# Reading a minibinder interface on phosphomevalonate kinase

The surface covered by this binder ran across helices, strands and loops of a phosphomevalonate kinase from a marine sediment metagenome. It mixed leucines and isoleucines with charged side chains and exposed backbone. All structures and binding outcomes here were predicted by computation, and none came from an experiment.

Target sequence: MSEVRPKIFVIGHGRHGKDTVGEIIQEICGLTFESSSMFCAEHVVTPWLKKLGITYDSLDECYADRANHRVQWYDAIRDYNKDNEARLASAIFDKYDMYVGIRSRVEFLAARSLSDLSIWVEASERVPQVDPTCKILSTDCDIIIDNNGTEEDLRGKMVRLLKLIASPK

Starting minibinder, 78 residues: MEEEELNEKLFVNVEIDGDTLPLQIRPSSLRFILRLHGIKKAKVAFISDKEHKVVLKLEGDKLKLYVYEDGKLKEIEE

Predicted structure:
């Protein structure tokens, strides 16, 4: 029998620590993720940008240039999901246990039932700048983890949380 | 995964090694947590009653479930 592997959304504004939370979960529990931006760069954004005359020598270059094309990235993901708002999330959960960094509320609400849990990582006191592309509300999520302290504080909170939400090793 | 449960949330306080973690959790996610810890599905169905408040206490590796009933906190046994 295969090990039970929960499917988890990890969500939050930029620099609030959502990738760190994903890394901690992977380290402690073996649950997997890839940067959702790298996944999108490969499967969604590259063909979209090519239609606009924008090409790169590698996926790393596509990813590194994404700050110059935020609207185009948004449009590419929206188009990818146009017939099924859960399409991208379903594709990610087919390959990984976690979807880290979803930003579209329409996508999240459509795909939320594909997950066992959703975690919001909150660091507004430490990082007050709001990411205008993230439309998801912390109250849309099951669990809010405060990351306004140190990385050691966050890790301690995550070790305790994982006793609740993950299978014993 | 019931569509109606996506819009309903339970507010649960979880004690984990002396720390309190408040949850605003979908019933399906709470059932997932309870099943991970071996708590039976019959008791989970009772918890979805809106008149009840849920408290979870994780002491070591054992999760205990409590529900307010008639103004008193009552442990739900497996």
């Amino acid at each position: 029998m295969s090990e039970v592997r929960p499917k988890i959304f990890v969500i939050g504004h930029g620099r609030h620590g959502k990738d760190t939370v994903g890394e901690i979960i992977q380290e402690i529990c073996g649950l997997t993720f890839e940067s959702s931006s790298m996944f999108c760069a490969e499967h969604v954004v590259t063909p979209w940008l090519k239609k606009l005359g924008i090409t790169y020598d590698s996926l790393d270059e596509c990813y590194a240039d994404r700050a110059n094309h935020r609207v185009q990235w948004y449009d590419a993901i929206r188009d990818y999901n146009k017939d099924n708002e859960a399409r991208l999330a379903s594709a990610i959960f087919d390959k990984y246990d976690m979807y880290v960094g979803i930003r579209s509320r329409v996508e999240f609400l459509a795909a939320r039932s594909l997950s066992d849990l959703s975690i919001w990582v909150e660091a507004s006191e430490r990082v007050p700048q709001v990411d205008p592309t993230c439309k998801i509300l912390s109250t849309d999520c099951d669990i809010i983890i405060d990351n306004n302290g140190t990385e050691e504080d966050l890790r301690g909170k995550m070790v305790r949380l994982l006793k609740l939400i993950a299978s014993p090793k | 995964m019931e569509e109606e449960e996506l819009n309903e949330k339970l507010f649960v306080n979880v004690e984990i090694d002396g720390d309190t973690l408040p949850l605003q959790i979908r019933p399906s996610s709470l059932r997932f947590i309870l099943r991970l810890h071996g708590i039976k599905k019959a008791k989970v169905a009772f918890i979805s009653d809106k008149e009840h408040k849920v408290v979870l206490k994780l002491e070591g590796d054992k999760l205990k479930l409590y529900v307010y009933e008639d103004g008193k906190l009552k442990e739900i046994e497996e």

In each round, a script edited the best design so far, called the baseline. Edited positions always belong to the binder.

## Round 1: Ile33 to Lys

For Ile33 to Lys, the model expected binding to fall sharply. Ile33, in the binder's first helix, had rested against target Leu164 and Ile165, and the variant had no reliable placement. Burying a charge among such nonpolar side chains was probably costly. The starting design remained the baseline.

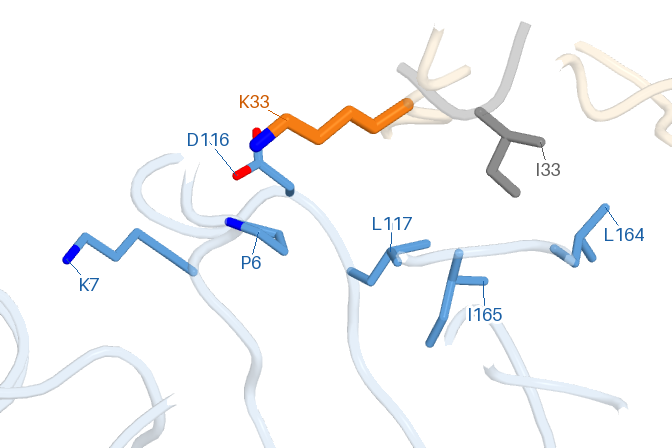
Ile33 to Lys, overlaid on the earlier pose near target Leu164 and Ile165, with the old side chain gray, the new one orange and target residues blue. Dashes in these pictures mark polar contacts in a single prediction; the text follows the consensus of the predictions, so the two can differ.

## Round 2: Leu23 to Ala

With Leu23 edited to Ala, the binder was predicted to bind less strongly. Leu23, on the second strand, had packed against target Ile143. Alanine only grazed that residue and Asp142, and binder Val14 lost its contact with target Leu164. A methyl group was apparently too small here, and the edit was dropped.

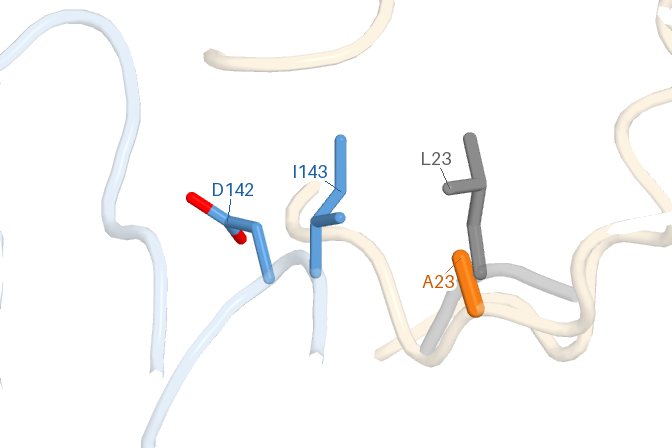
Leu23 to Ala beside target Asp142 and Ile143.

## Round 3: Ile25 to His and Ile33 to Leu

In the model, Ile25 to His with Ile33 to Leu made the binder far less sticky. Ile25, on the second strand, had lain against target Asp142, and Ile33 against Leu164 and Ile165. No dependable pose emerged. Either the polar ring or leucine's different branching could have been responsible, and neither was kept.

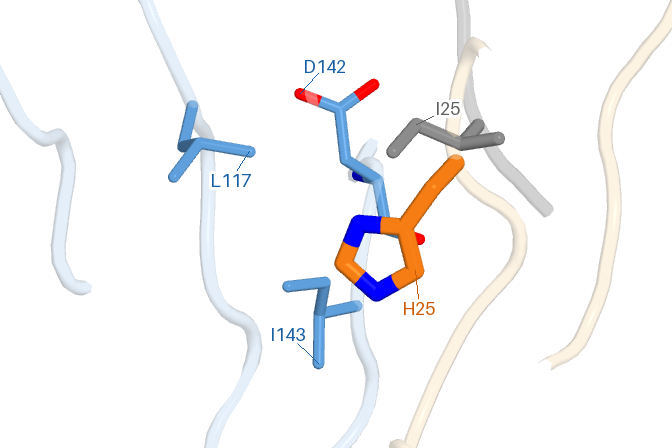
Ile25 to His, overlaid on the earlier pose near target Leu117, Asp142 and Ile143.

## Round 4: Leu23 to Ile and Gln24 to Lys

The predicted affinity of the Leu23 to Ile, Gln24 to Lys variant sank far below the baseline. Ile23 merely brushed target Ile143 and its neighbors. Gln24 had hydrogen-bonded to the backbone of target Ser138 and Cys141 and paired backbone to backbone with Asp142, whereas Lys24 paired with Ile144. The binder's strand may have slipped along the target, and the pair was discarded.

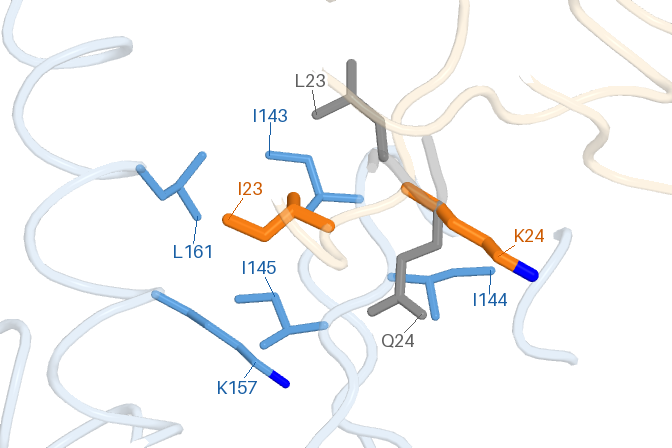
Leu23 to Ile and Gln24 to Lys near target Ile143, Ile144 and Ile145, with the old binder overlaid on the new pose.

## Round 5: Ile16 to Arg and Ile33 to Leu

Computed binding for Ile16 to Arg with Ile33 to Leu seemed far weaker than for the baseline. Ile16, on the first strand, had touched target Arg160 and, like Ile33, Leu164. The rejected variant could not be placed with confidence. Repulsion from target Arg160 was plausible, but Leu33 again clouded the cause.

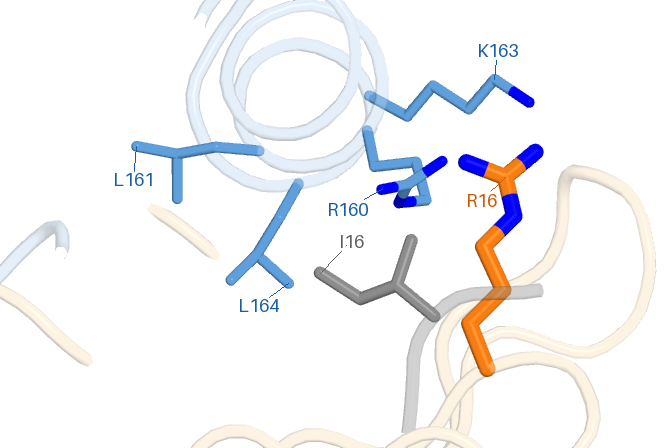
Ile16 to Arg, overlaid on the earlier pose near target Arg160, Lys163 and Leu164.

## Round 6: His37 to Phe

For His37 to Phe, the model expected a steep fall in binding. This helix residue had packed against target Leu164 and hydrogen-bonded to its backbone. With phenylalanine, the pose became uncertain. Its ring is larger and cannot donate that bond, and either difference might have mattered. His37 stayed.

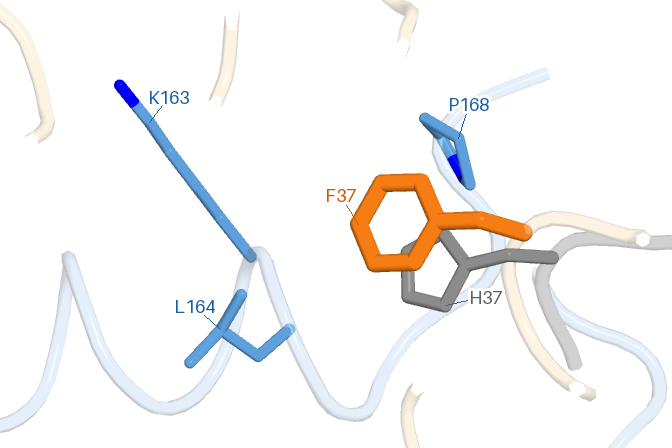
His37 to Phe near target Lys163, Leu164 and Pro168.

## Round 7: Leu21 to Glu

With Leu21 edited to Glu, the binder was predicted to bind much less strongly. Leu21, on the second strand, had lightly touched target Ile143, Ile144, Ile145 and Leu161. The variant adopted a different pose, in which glutamate only skimmed target Arg160. The nonpolar surroundings apparently suited a charge poorly, so leucine stayed.

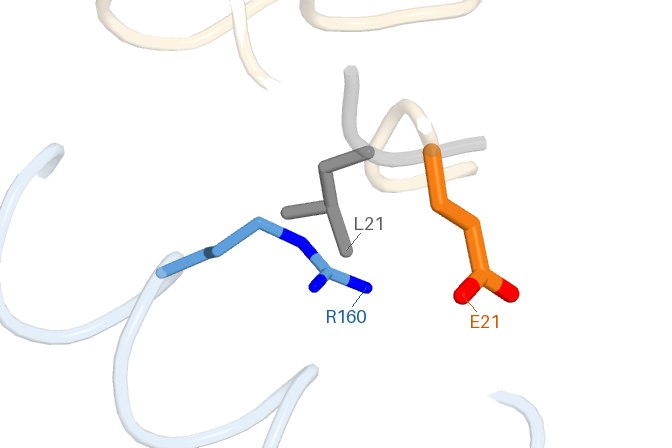
Leu21 to Glu near target Arg160, with the old binder overlaid on the new pose.

## Round 8: Lys9 to Pro and Leu21 to Phe

Lys9 to Pro with Leu21 to Phe left the modelled binder less sticky. Lys9, in a loop, had hydrogen-bonded to the backbone of target Thr139, Asp140 and Cys141, while proline held no lasting contact. Phe21 gained packing against target Arg160, but binder Arg26 lost hydrogen bonds to target Arg112 and Ser115. The losses seemed to outweigh the gain, and the baseline stood.

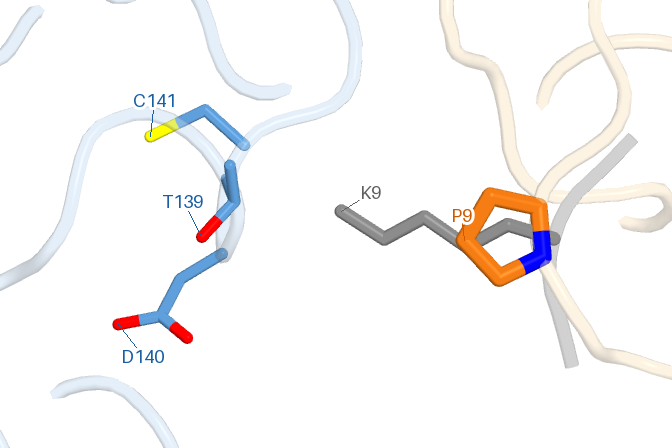
Lys9 to Pro beside target Thr139, Asp140 and Cys141.

## Round 9: Phe32 to Tyr

The Phe32 to Tyr variant's predicted affinity rose above the baseline. Tyrosine kept this helix position's packing against target Pro6, Asp116 and Leu117, and also reached Ile165, hydrogen-bonding to its backbone. Although binder Lys9 lost its bond to target Cys141, the hydroxyl probably helped by adding a polar anchor without sacrificing the ring. This variant became the baseline.

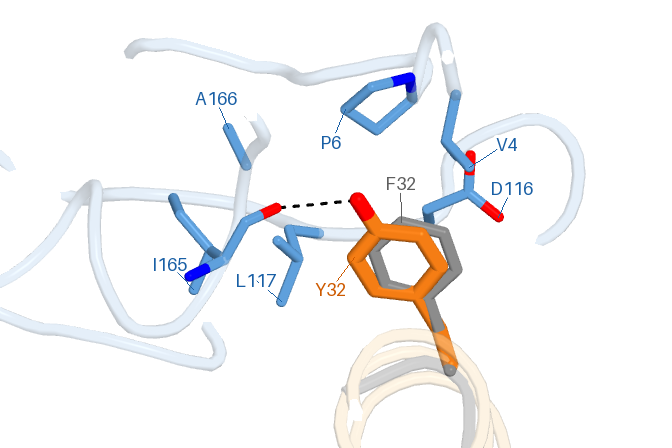
Phe32 to Tyr among target Pro6, Asp116, Leu117 and Ile165.

## Round 10: Lys9 to Leu and Ile16 to Ala

Computed binding for Lys9 to Leu with Ile16 to Ala seemed much weaker than for the new baseline. Leu9 gave up the hydrogen bond to target Thr139. Ala16 scarcely reached target Arg160 and no longer covered Leu164. A polar anchor and nonpolar bulk had gone together, so their costs could not be separated. Both edits were dropped.

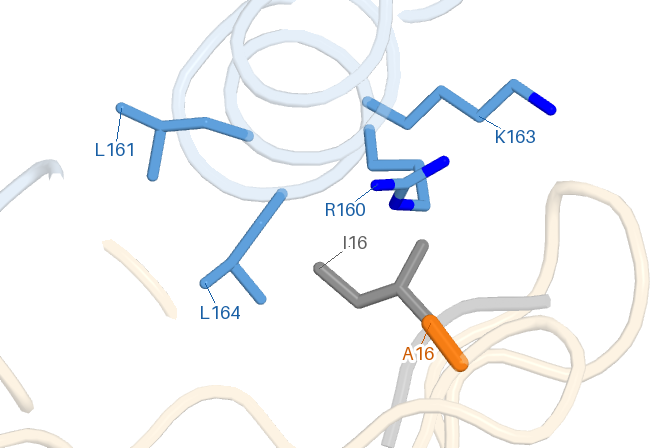
Ile16 to Ala near target Arg160 and Leu164.

## Round 11: Ile16 to Leu and Leu36 to Asp

For Ile16 to Leu with Leu36 to Asp, the model expected binding to drop steeply. Leu36, in the helix, had nestled against target Val4, Ile165 and Ala166, and the variant found no trustworthy pose. A carboxylate among those nonpolar residues was the more obvious suspect, but reshaping position 16 beside target Leu164 could also have hurt. Neither edit survived.

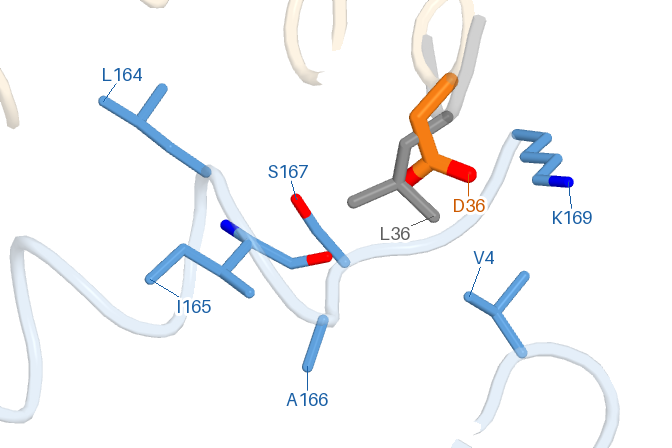
Leu36 to Asp near target Val4, Ile165 and Ala166.

## Round 12: Leu23 to Lys and Ile25 to His

With Leu23 edited to Lys and Ile25 to His, the binder was predicted to bind far less strongly. The original side chains had lain against target Ile143 and Asp142, respectively, and the variant had no convincing placement. Making this face of the strand polar probably spoiled its packing. The baseline was unchanged.

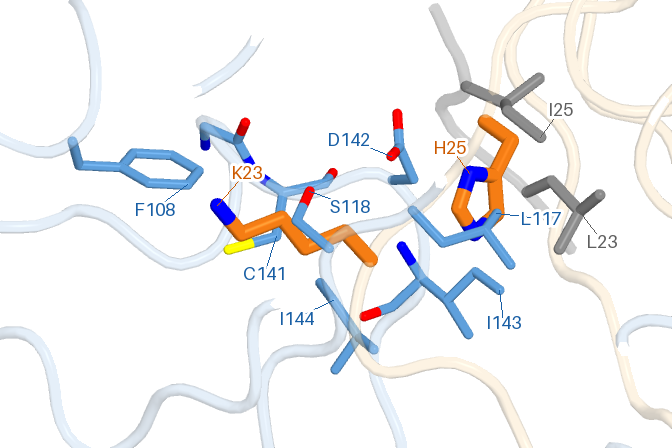
Leu23 to Lys and Ile25 to His, overlaid on the earlier pose near target Leu117, Asp142 and Ile143.

## Round 13: Asp17 to Val and Tyr32 to Phe

In the model, Asp17 to Val with Tyr32 to Phe rendered the binder much less sticky. The edits removed a loop's salt bridge to target Lys163 and the hydroxyl near target Ile165, leaving no credible pose. The rejected variant differed from the starting design only at position 17, which suggested that losing the aspartate was what unsettled the pose.

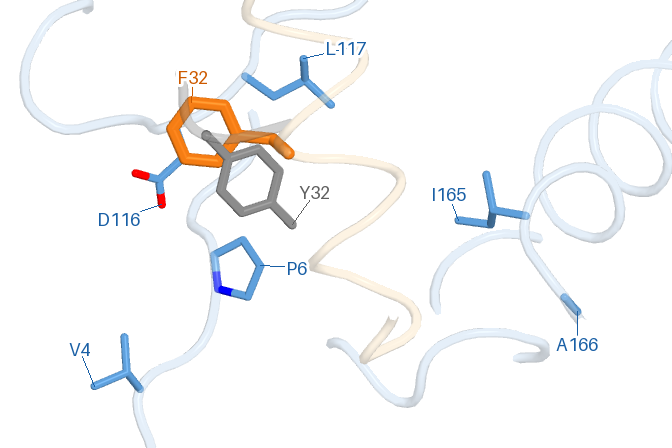
Tyr32 to Phe near target Pro6, Leu117 and Ile165.

## Round 14: Ser29 to Ala

The Ser29 to Ala variant's predicted affinity sank below the baseline. This helix serine had hydrogen-bonded to target Asp142 and the backbone of Asp116, whereas alanine simply rested against Asp142. Binder Lys9 regained its bond to target Cys141, but Ile16 and Gln24 lost contacts. The small hydroxyl seemed to help seat the wider interface, and it was retained.

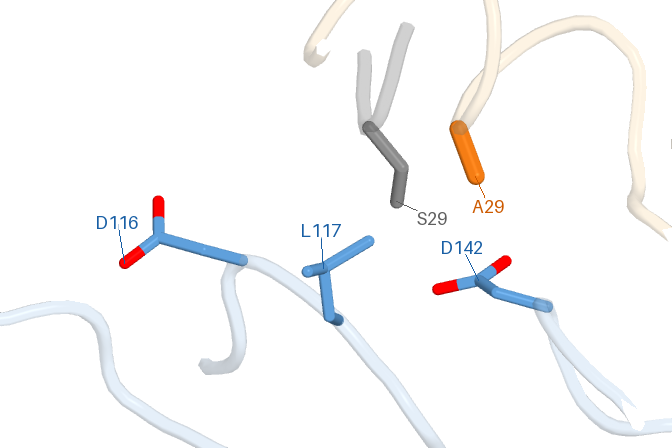
Ser29 to Ala near target Asp116, Leu117 and Asp142.

## Round 15: Arg26 to Ala and Ile33 to Ala

Computed binding for Arg26 to Ala with Ile33 to Ala seemed far below the baseline. Arg26, in the loop before the helix, had formed a salt bridge with target Asp142 and hydrogen bonds with Arg112 and Ser115, despite Arg112's like charge. Trimming both it and Ile33 left the pose unresolved. Either loss might have sufficed, and both residues stayed.

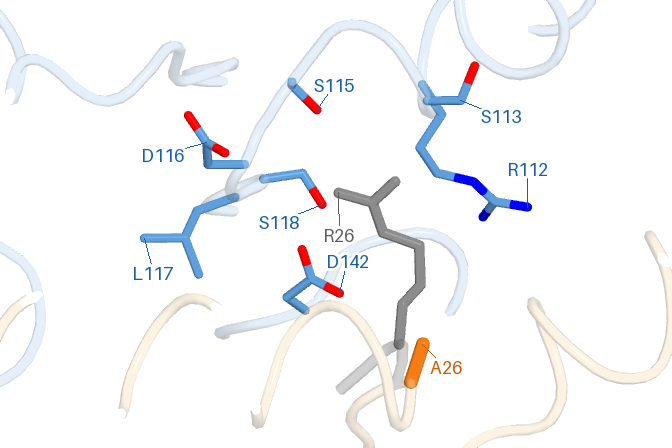
Arg26 to Ala, overlaid on the earlier pose near target Arg112, Ser115 and Asp142.

## Round 16: His37 to Tyr

For His37 to Tyr, the model expected binding to fall a long way. Tyrosine still hydrogen-bonded and packed with target Leu164, and it also reached Pro168. However, the pose shifted, and binder Ile16 and Leu23 lost their packing against target Leu164 and Ile143, respectively. Together with round 6, this suggested that a larger ring fitted poorly even when it could donate a hydrogen bond. His37 was kept.

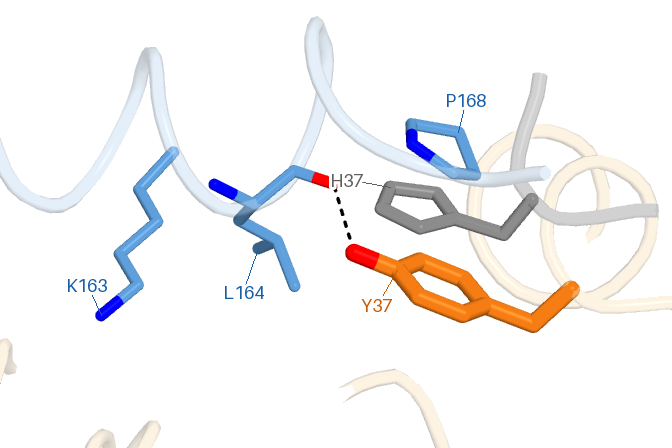
His37 to Tyr near target Lys163, Leu164 and Pro168.

## Round 17: Ile16 to Lys and Gln24 to His

With Ile16 edited to Lys and Gln24 to His, the binder was predicted to bind much less strongly. Lys16 made no persistent contact, and His24 kept only the backbone pairing with target Asp142. Binder Asp17 and Asp19 lost their salt bridges to target Lys163 and Arg160. Lysine may have disturbed this positively charged patch, though it was not tested alone. The pair was discarded.

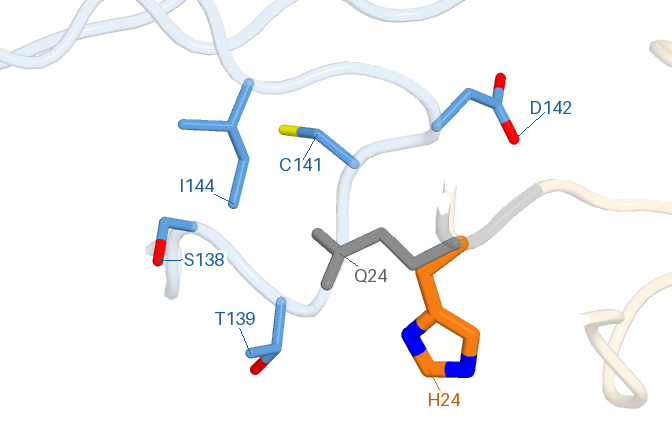
Gln24 to His near target Ser138, Cys141 and Asp142.

## Round 18: Leu21 to Phe and Gln24 to Asn

Leu21 to Phe with Gln24 to Asn made the modelled binder stickier. Where leucine had made only glancing contact, Phe21 packed against target Ile145, Arg160 and Leu161. Asn24 lost glutamine's bonds to target Ser138 and Cys141 but kept the backbone pairing with Asp142, and binder Lys9 bonded to Cys141 again. Fuller packing was a plausible explanation, but Phe21 had also appeared in the weaker variant of round 8, and neither edit was isolated. Both were carried forward.

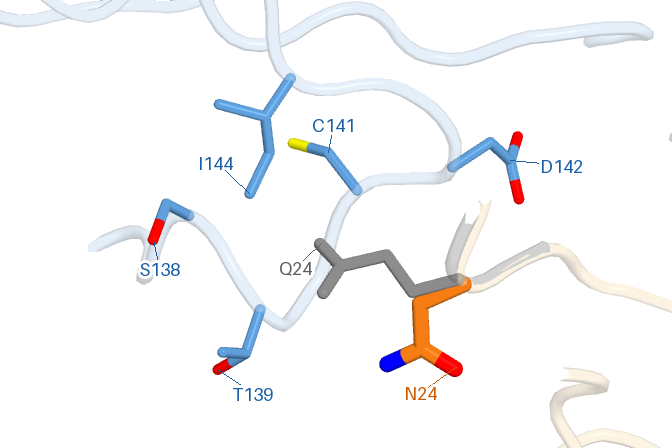
Gln24 to Asn near target Ser138, Cys141 and Asp142.

## What the target wanted from a binder

The best design carried Phe21, Asn24 and Tyr32. It had a confidently modelled interface and was predicted to bind more strongly than the starting design.

Final sequence: MEEEELNEKLFVNVEIDGDTFPLNIRPSSLRYILRLHGIKKAKVAFISDKEHKVVLKLEGDKLKLYVYEDGKLKEIEE

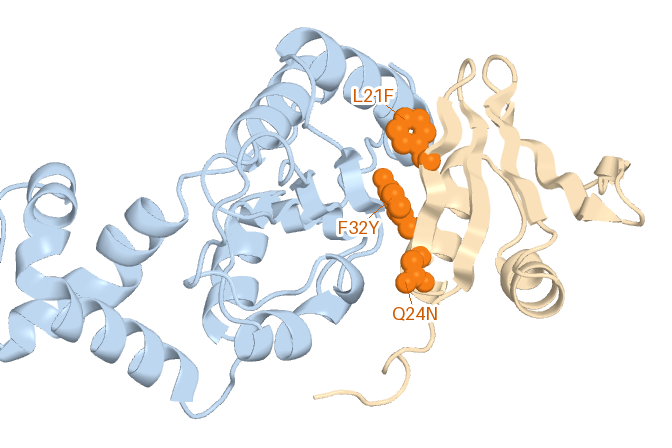
The whole final complex, with the target pale blue, the binder pale orange and the side chains that differ from the start as orange spheres.

The predictions favored nonpolar cover for target Leu164 and Ile165, supplied by binder Val14, Ile16, Ile33 and Leu36, with Leu23 against target Ile143. They preferred tyrosine at position 32, for its ring and hydroxyl, and the compact histidine at 37. Phenylalanine at 21 was favored in combination with asparagine at 24.

Around this packing, the favored design kept Asp17 and Asp19 opposite target Lys163 and Arg160, and Lys9 bonded to the backbone of target Thr139 and Cys141. Target Asp142 was a polar hub, meeting binder Arg26, Ser29 and the backbone of position 24.

The predictions disfavored charge at positions 21 and 33, larger rings at 37, alanine at 23 or 29, and valine at 17. Evidence against changing positions 9, 16, 25, 26 and 36 came only from paired edits and was less certain.